Designing a minibinder for a DUF5615 protein

The target is a DUF5615 domain-containing protein from Acidobacteriota, and the sequence used here may be just one domain of it.

Target sequence: MIVLDEQLNDAQIARDIARWYKGAVINILQLRPHTRIFDDAIPTLLRTIKQPIFVTINYTDFWKVAPASNNYCIICFKLSANEMYLISELLRRVFSLEEFRTKRSRMGAVVSVRGKSLQTYRAS

The binder is a helical miniprotein of 63 residues.

Starting binder sequence: SFEAVLRESERVIRRYEGRPELRGHVRDLEEYLEEAKAGRGSRPEYIPYLRTMIDLIRSLAAQ

The predicted pose of the binder on its target:
Amino acid sequence: MIVLDEQLNDAQIARDIARWYKGAVINILQLRPHTRIFDDAIPTLLRTIKQPIFVTINYTDFWKVAPASNNYCIICFKLSANEMYLISELLRRVFSLEEFRTKRSRMGAVVSVRGKSLQTYRAS
Amino acid sequence: SFEAVLRESERVIRRYEGRPELRGHVRDLEEYLEEAKAGRGSRPEYIPYLRTMIDLIRSLAAQ
């Protein structure tokens, strides 16, 4: 399951990902439709889903802030709001890398994507 | 009960497997259900995972 951060609520983003990704693509608001989700509550919410991949452009609130855990993967894209249309292509490229080729290999990672640069920290 | 959630998961899969817009969600539920049944027996720790997927699928199907 790919879980998009709430600001990534344009249906075209989910549709573009669904063209190549076989699992569910949801927005995090679909888990809590009537409640605003604060960034510090997201790791706790992600533990209620089996092995989710959380995708966000809220870079500064997640990169080197969010705890890494084997229960989930977090992918932070350094993009502006007008660049959100790039997410499907960039995410597909991340999943094609040997380190991130499988759902199991993604778990435990918090990933930073900045242009062509990729950085990662992992649960021990 | 765990057995009741397994049966409910199977019903939801059968009911919605023909819906193209739910194909990825049904696939994830199938995977969770197979994992819940795997190993040395029932895995009641999977109840929250299965319940979350069932509720999500039903909510989306009601739109």

The site on the target includes strand residues Met1, Val25 and Ile26, a loop running from Lys22 to Ala24, and another loop carrying Ile49 and Lys50. Helices contribute the target's Gln30, Leu31, Arg47, Thr48 and Lys103. The binder meets this surface with its second and third helices.

Every structure and outcome here is a computer prediction, with nothing measured in the lab. Each design is made from the best one so far, called the reference, and compared with it. Target residues are always marked as such, and all others belong to the binder.

1. Tyr46 to Phe, Arg51 to Lys and Met53 to Asn together rank worse than the starting design. In helix 3, Phe46 still rests against target Lys50 but lacks the hydroxyl that hydrogen-bonded to it. The short, polar Asn53 hardly reaches target Met1, where methionine packed, and position 51 has no lasting contact either way. His25 gains packing on target Ile26, and Leu56 on target Met1 and Leu31, yet this does not compensate. Either loss could be responsible.

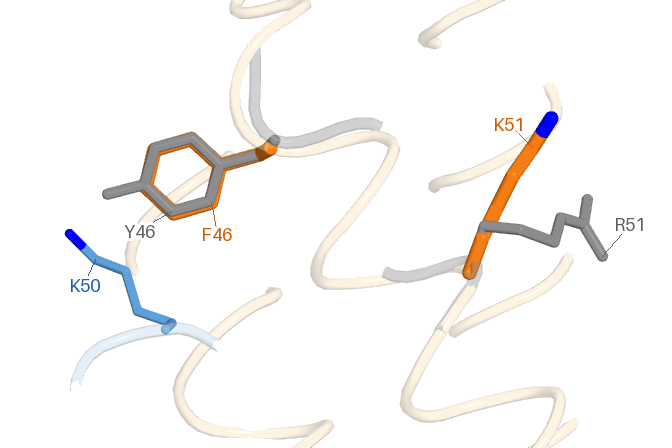
Tyr46 to Phe and Arg51 to Lys are shown with target Lys50, with old side chains in gray, new ones in orange and target residues in blue. Throughout, dashed lines are the polar contacts of just the one model drawn; the description keeps to bonds found in a majority of the models.

2. With Asp28 to Glu, Tyr32 to Lys and Glu35 to Phe, predicted affinity is far lower, and the binder cannot be placed reliably. In the reference, helix 2 uses Asp28 to hydrogen-bond to the backbone of target Met1 and Ala24, while Tyr32 packs on target Lys50 and bonds to its backbone. Glu35 just grazes that lysine. Adding a positive charge and removing a negative one beside it may be unfavorable, though the three effects cannot be separated.

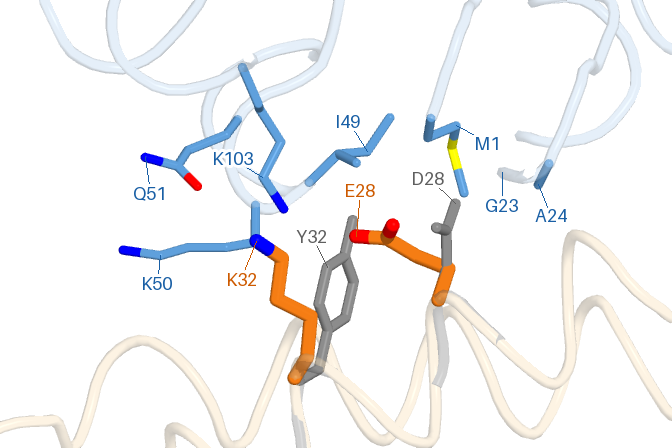
Asp28 to Glu and Tyr32 to Lys are overlaid on the reference pose near target Met1, Ala24, Lys50 and Lys103.

3. His25 to Leu leaves the ranking about the same. Both side chains lie against target Ala24 from helix 2, so this contact seems to need only some surface to pack with, and histidine's polar ring appears dispensable. The starting design remains the reference.

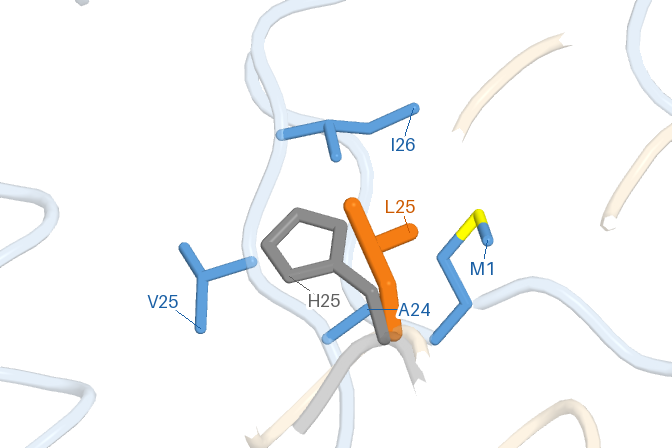
His25 to Leu is shown beside target Ala24, Val25 and Ile26.

4. Asp28 to Glu, on its own, ranks worse. The longer acid keeps the hydrogen bonds to the backbone of target Met1 and Ala24, shifts its packing from target Gly23 onto those residues, and adds a salt bridge to target Lys103. Arg27 also gains a hydrogen bond to the backbone of target Lys22. These contacts do not explain the decline, although the extra flexibility of glutamate is one possible cost.

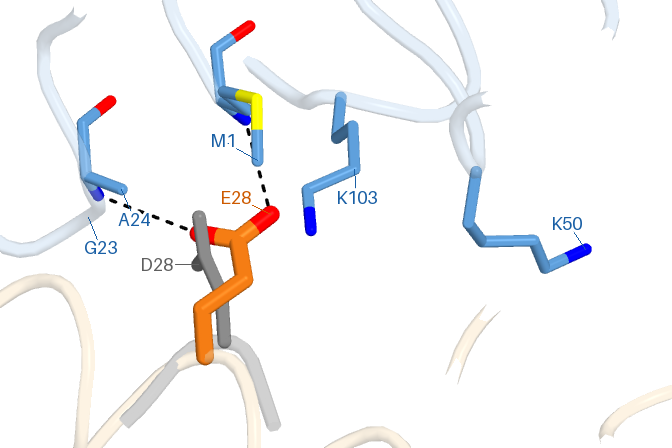
Asp28 to Glu is shown among target Met1, Gly23, Ala24 and Lys103.

5. Glu31 to Val lowers predicted affinity sharply. From helix 2, the glutamate forms a salt bridge with target Lys103, whereas the short, uncharged valine scarcely meets it. The lost charge pairing is the likely cause, and valine's poor fit to helices may add to it.

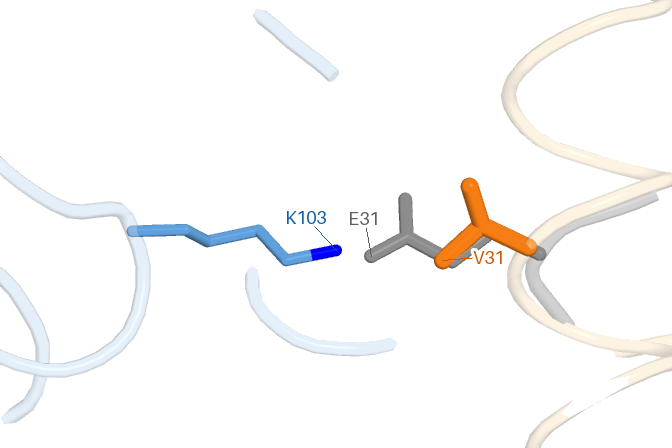
Valine replaces Glu31 opposite target Lys103.

6. Replacing Tyr49 with Leu gives a design that ranks far worse and has no dependable binding arrangement. The tyrosine, in helix 3, lies across target Thr48, Ile49 and Lys50. Leucine is hydrophobic too, but shorter and branched, so this spot probably calls for a particular shape and reach.

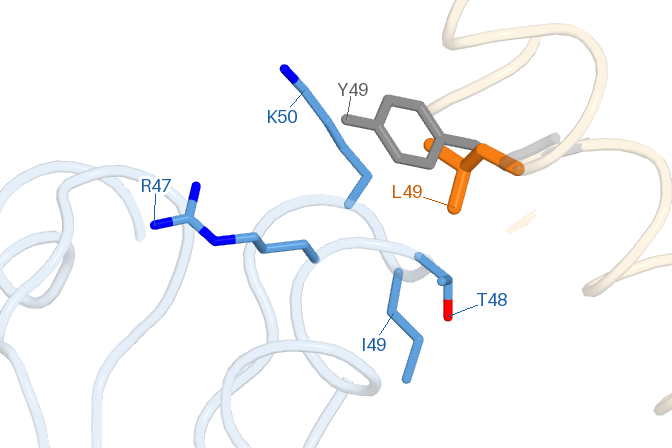
Tyr49 to Leu is overlaid on the reference pose beside target Thr48, Ile49 and Lys50.

7. Gly24 to Pro, Glu31 to Arg and Glu35 to Gln bring a large fall in predicted affinity, leaving the binder's position uncertain. Gly24 normally makes a backbone-to-backbone hydrogen bond with target Ala24, and proline, which is rigid and has no amide hydrogen, could disturb it. The other replacements remove acids near target Lys103 and Lys50. Each is a plausible contributor.

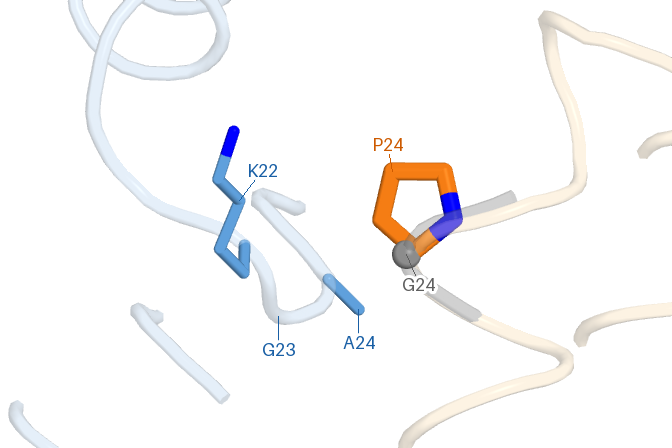
Gly24 to Pro is overlaid on the reference pose next to target Lys22, Gly23 and Ala24.

8. The combination of Pro48 to Leu, Met53 to Ile and Leu56 to Arg ranks far worse, with no trustworthy model of the complex. All three sit in helix 3, where Pro48 brushes target Thr48, Met53 packs on target Met1 and Leu56 on target Ile26. A charged arginine seems poorly suited to that nonpolar patch, but the changes of shape at 48 and 53 could matter too.

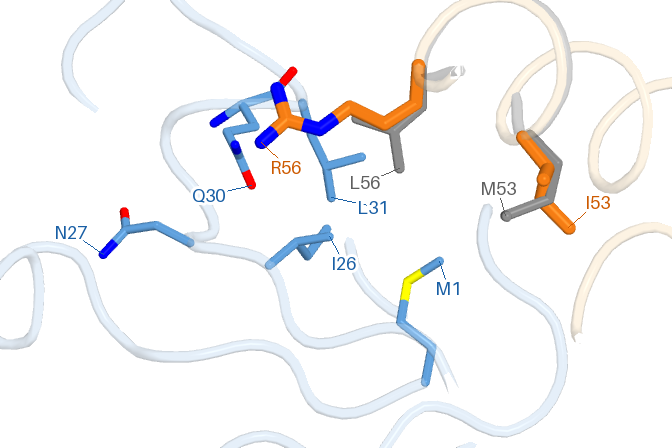
Leu56 to Arg and Met53 to Ile are overlaid on the reference pose near target Met1, Ile26, Gln30 and Leu31.

9. For His25 to Leu, Glu35 to His and Met53 to Tyr, predicted affinity is much lower, and no convincing pose emerges. Leu25 was tolerated alone in design 3, so suspicion falls on the other two. A rigid tyrosine may not fit where flexible methionine meets target Met1, and His35 removes a negative charge near target Lys50.

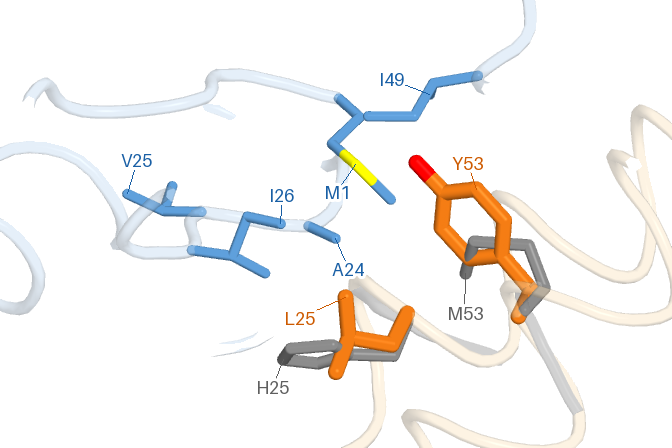
Met53 to Tyr and His25 to Leu are overlaid on the reference pose by target Met1, Ala24 and Ile26.

10. Glu31 to Arg alone ranks far worse, and the prediction no longer settles on a placement. The acid that paired with target Lys103 becomes a like charge, which would be expected to repel it. Since neutral valine also fares badly, the simplest reading is that position 31 needs its negative charge. This replacement could by itself account for design 7.

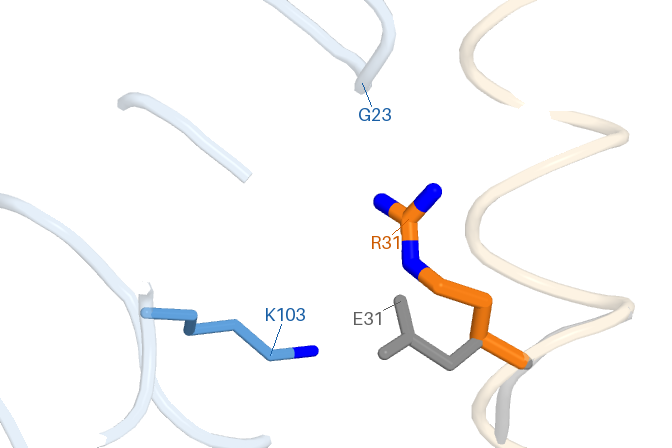
Glu31 to Arg is overlaid on the reference pose with target Gly23 and Lys103.

11. Tyr49 to Glu lowers predicted affinity. An acid might look like a good partner for target Lys50, but it only skims that residue and gives up the ring's packing on target Thr48 and Ile49. The binder shifts, so that Tyr32 loses its bond to the backbone of target Lys50 and Met53 leaves target Met1, while Leu56 picks up target Leu31. The tyrosine seems to help hold its neighbors in place.

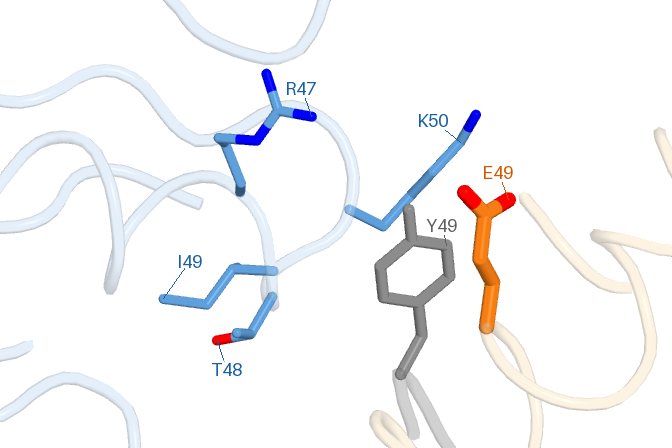
Tyr49 to Glu is shown facing target Arg47, Thr48, Ile49 and Lys50.

12. Changing Pro48 to Trp makes the design rank far worse, and its docking is unresolved. Proline makes only glancing contact with target Thr48, which might suggest room to fill. The largest side chain apparently overfills that space, perhaps keeping helix 3 from sitting against the target.

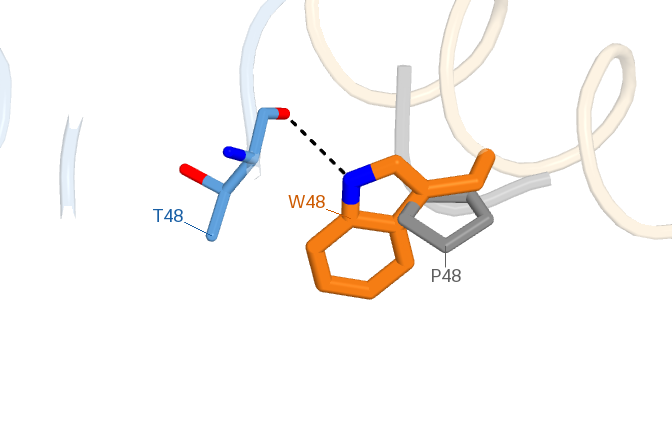
Tryptophan replaces Pro48 next to target Thr48.

13. With Tyr49 to His, predicted affinity drops steeply and the complex cannot be modelled with confidence. Histidine keeps a flat ring, but a smaller and more polar one, which presumably cannot cover target Thr48, Ile49 and Lys50 as tyrosine does. Leucine, glutamate and histidine all fall short here, though the contacts do not say why glutamate costs least.

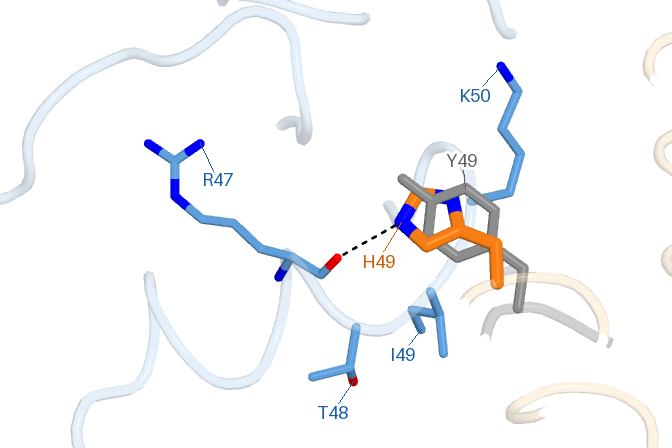
Tyr49 to His is shown alongside target Arg47, Thr48, Ile49 and Lys50.

14. Pro48 to Thr ranks better and becomes the new reference. The binder's Thr48 packs against target Thr48, which proline hardly reached, and one helical turn away Thr52 gains a hydrogen bond to that target residue's backbone. A compact side chain seems to fill the gap without the crowding suspected for tryptophan. Removing proline may also let helix 3 settle closer.

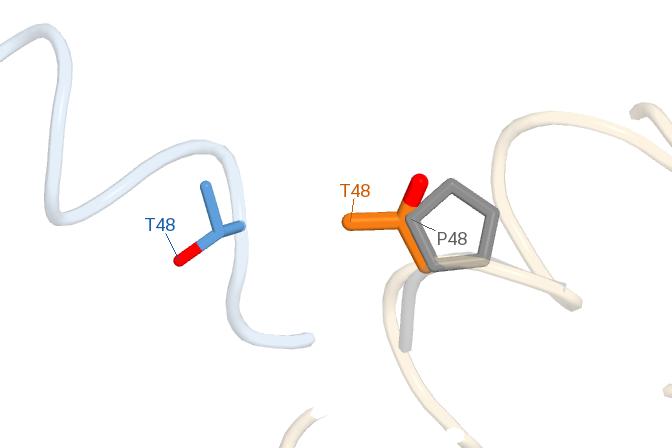
The binder's Pro48 to Thr replacement is shown against target Thr48.

15. His25 to Asn, Tyr49 to Val and Met53 to Trp rank far worse than this reference, without a credible pose. Valine removes the broad ring that covers target Thr48 to Lys50, a likely cause given the earlier replacements at 49. Tryptophan might also crowd target Met1, and asparagine offers target Ala24 less surface, but neither is tested alone.

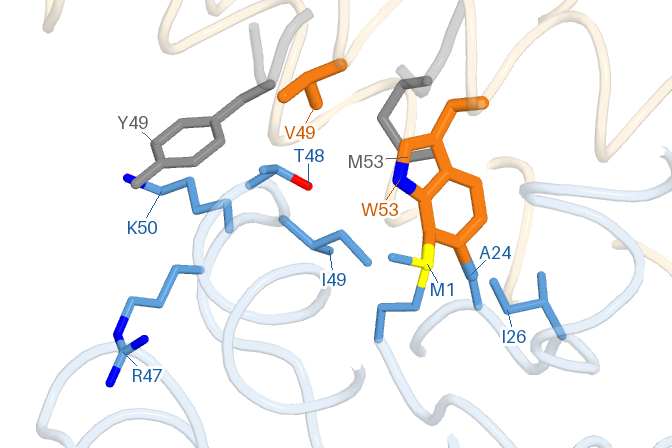
Tyr49 to Val and Met53 to Trp are shown with target Met1, Ile26, Thr48, Ile49 and Lys50.

16. Predicted affinity is lower for Arg27 to Ala, Tyr49 to Trp and Thr52 to Asp. Ala27 nearly loses touch with target Lys22, Trp49 packs only on target Lys50, and Asp52 lacks threonine's bond to the backbone of target Thr48. Elsewhere, Tyr32 loses its bond to target Lys50, the binder's Thr48 comes off target Thr48, and Leu56 comes off target Ile26. The larger ring does not reproduce tyrosine's contacts here, although its share of the decline is unknown.

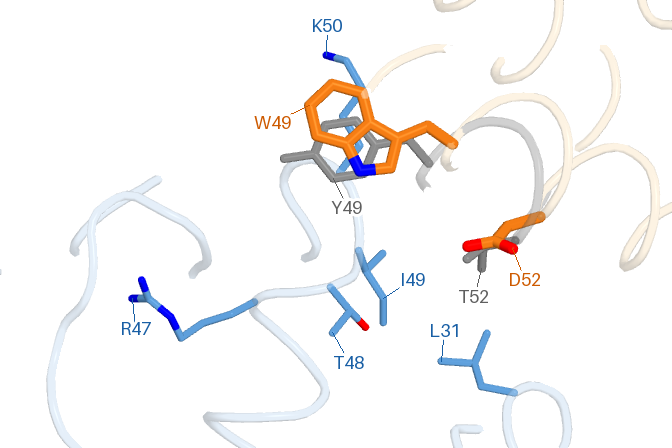
Tyr49 to Trp and Thr52 to Asp are shown near target Leu31, Thr48, Ile49 and Lys50.

17. Leu60 to Ala raises predicted affinity and is carried forward with Thr48. Near the end of helix 3, leucine only grazes target Gln30, and alanine makes no persistent contact. The gains appear elsewhere, as His25 packs on target Ile26 and Leu56 extends to target Met1 and Leu31. Trimming a peripheral side chain may let the nonpolar surfaces close together. The same contacts appear in design 1, so they are no guarantee of improvement.

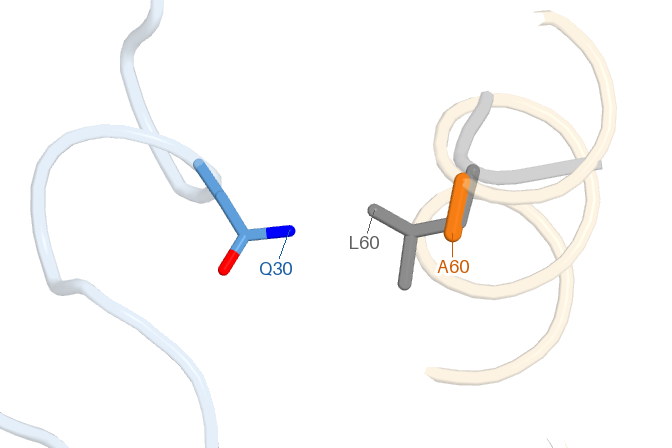
Leu60 to Ala is shown beside target Gln30.

18. The binder's Thr48 to Val makes no clear difference to the ranking. Valine has nearly the same size and branched shape, and it packs on target Thr48 as threonine does. Shape therefore seems to matter more here than the hydroxyl. The reference keeps threonine.

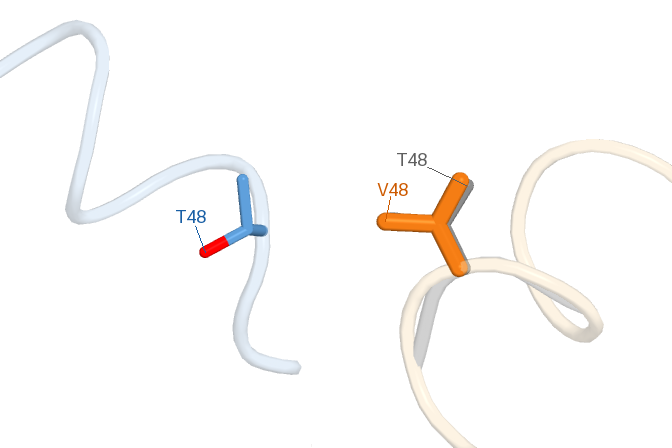
The binder's Thr48 to Val replacement is shown opposite target Thr48.

19. Tyr32 to Asp, Arg40 to Glu and Pro44 to Glu together rank better, and all three are kept. Asp32 gives up tyrosine's packing and backbone bond with target Lys50, but Glu35 now forms a salt bridge to that lysine. Neither position 40, in a loop, nor position 44, in helix 3, holds a contact before or after. Removing the ring may open the way for Glu35, and added negative charge may suit this lysine-rich site, but no single replacement can be credited.

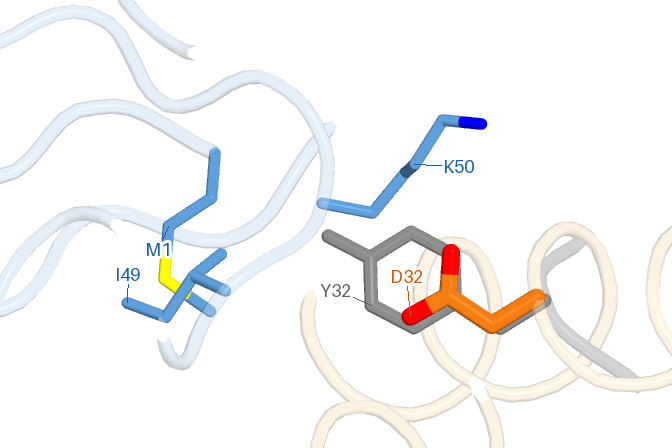
Tyr32 to Asp is shown near target Met1, Ile49 and Lys50.

Design 19 is the best overall, ranking far better than the start with a confidently predicted interface. It carries Tyr32 to Asp, Arg40 to Glu, Pro44 to Glu, Pro48 to Thr and Leu60 to Ala.

Final binder sequence: SFEAVLRESERVIRRYEGRPELRGHVRDLEEDLEEAKAGEGSREEYITYLRTMIDLIRSAAAQ

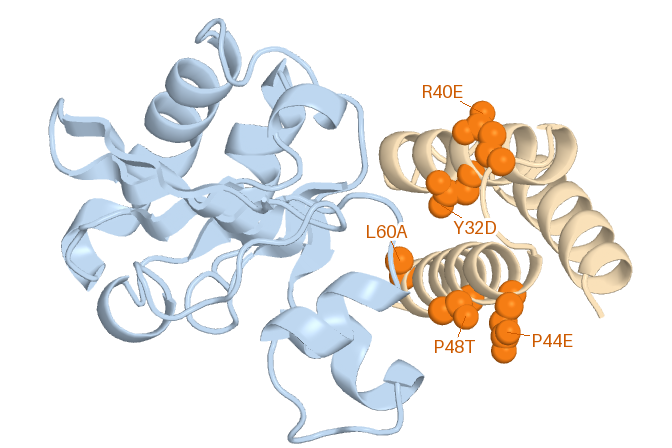
The whole final complex is shown with the target in pale blue, the binder in pale orange and the side chains that differ from the start as orange spheres.

On helix 2, the predictions favor acids facing the target's lysines. Glu31, paired with target Lys103, has the strongest support, and Glu35 pairs with target Lys50 in the final design. Position 28 prefers the shorter Asp for bonding to the backbone of target Ala24. Gly24 also bonds to that backbone and Arg27 rests on target Lys22, though neither is changed alone. Position 25 accepts His or Leu, and position 32 can give up its ring, at least alongside Glu40 and Glu44.

On helix 3, they favor closely fitted packing. Tyr49, lying across target Thr48, Ile49 and Lys50, outranks every alternative tried. Position 48 suits a small, branched Thr or Val, and position 60 does better with Ala than Leu. The final design also retains Tyr46 bonded to target Lys50, Thr52 bonded to the backbone of target Thr48, and nonpolar Met53 and Leu56 on the patch around target Met1 and Ile26. Evidence for those four comes only from combined replacements.

The changes the predictions most clearly discourage are removing or reversing the charge at 31, replacing Tyr49, putting a very bulky side chain at 48 and lengthening Asp28.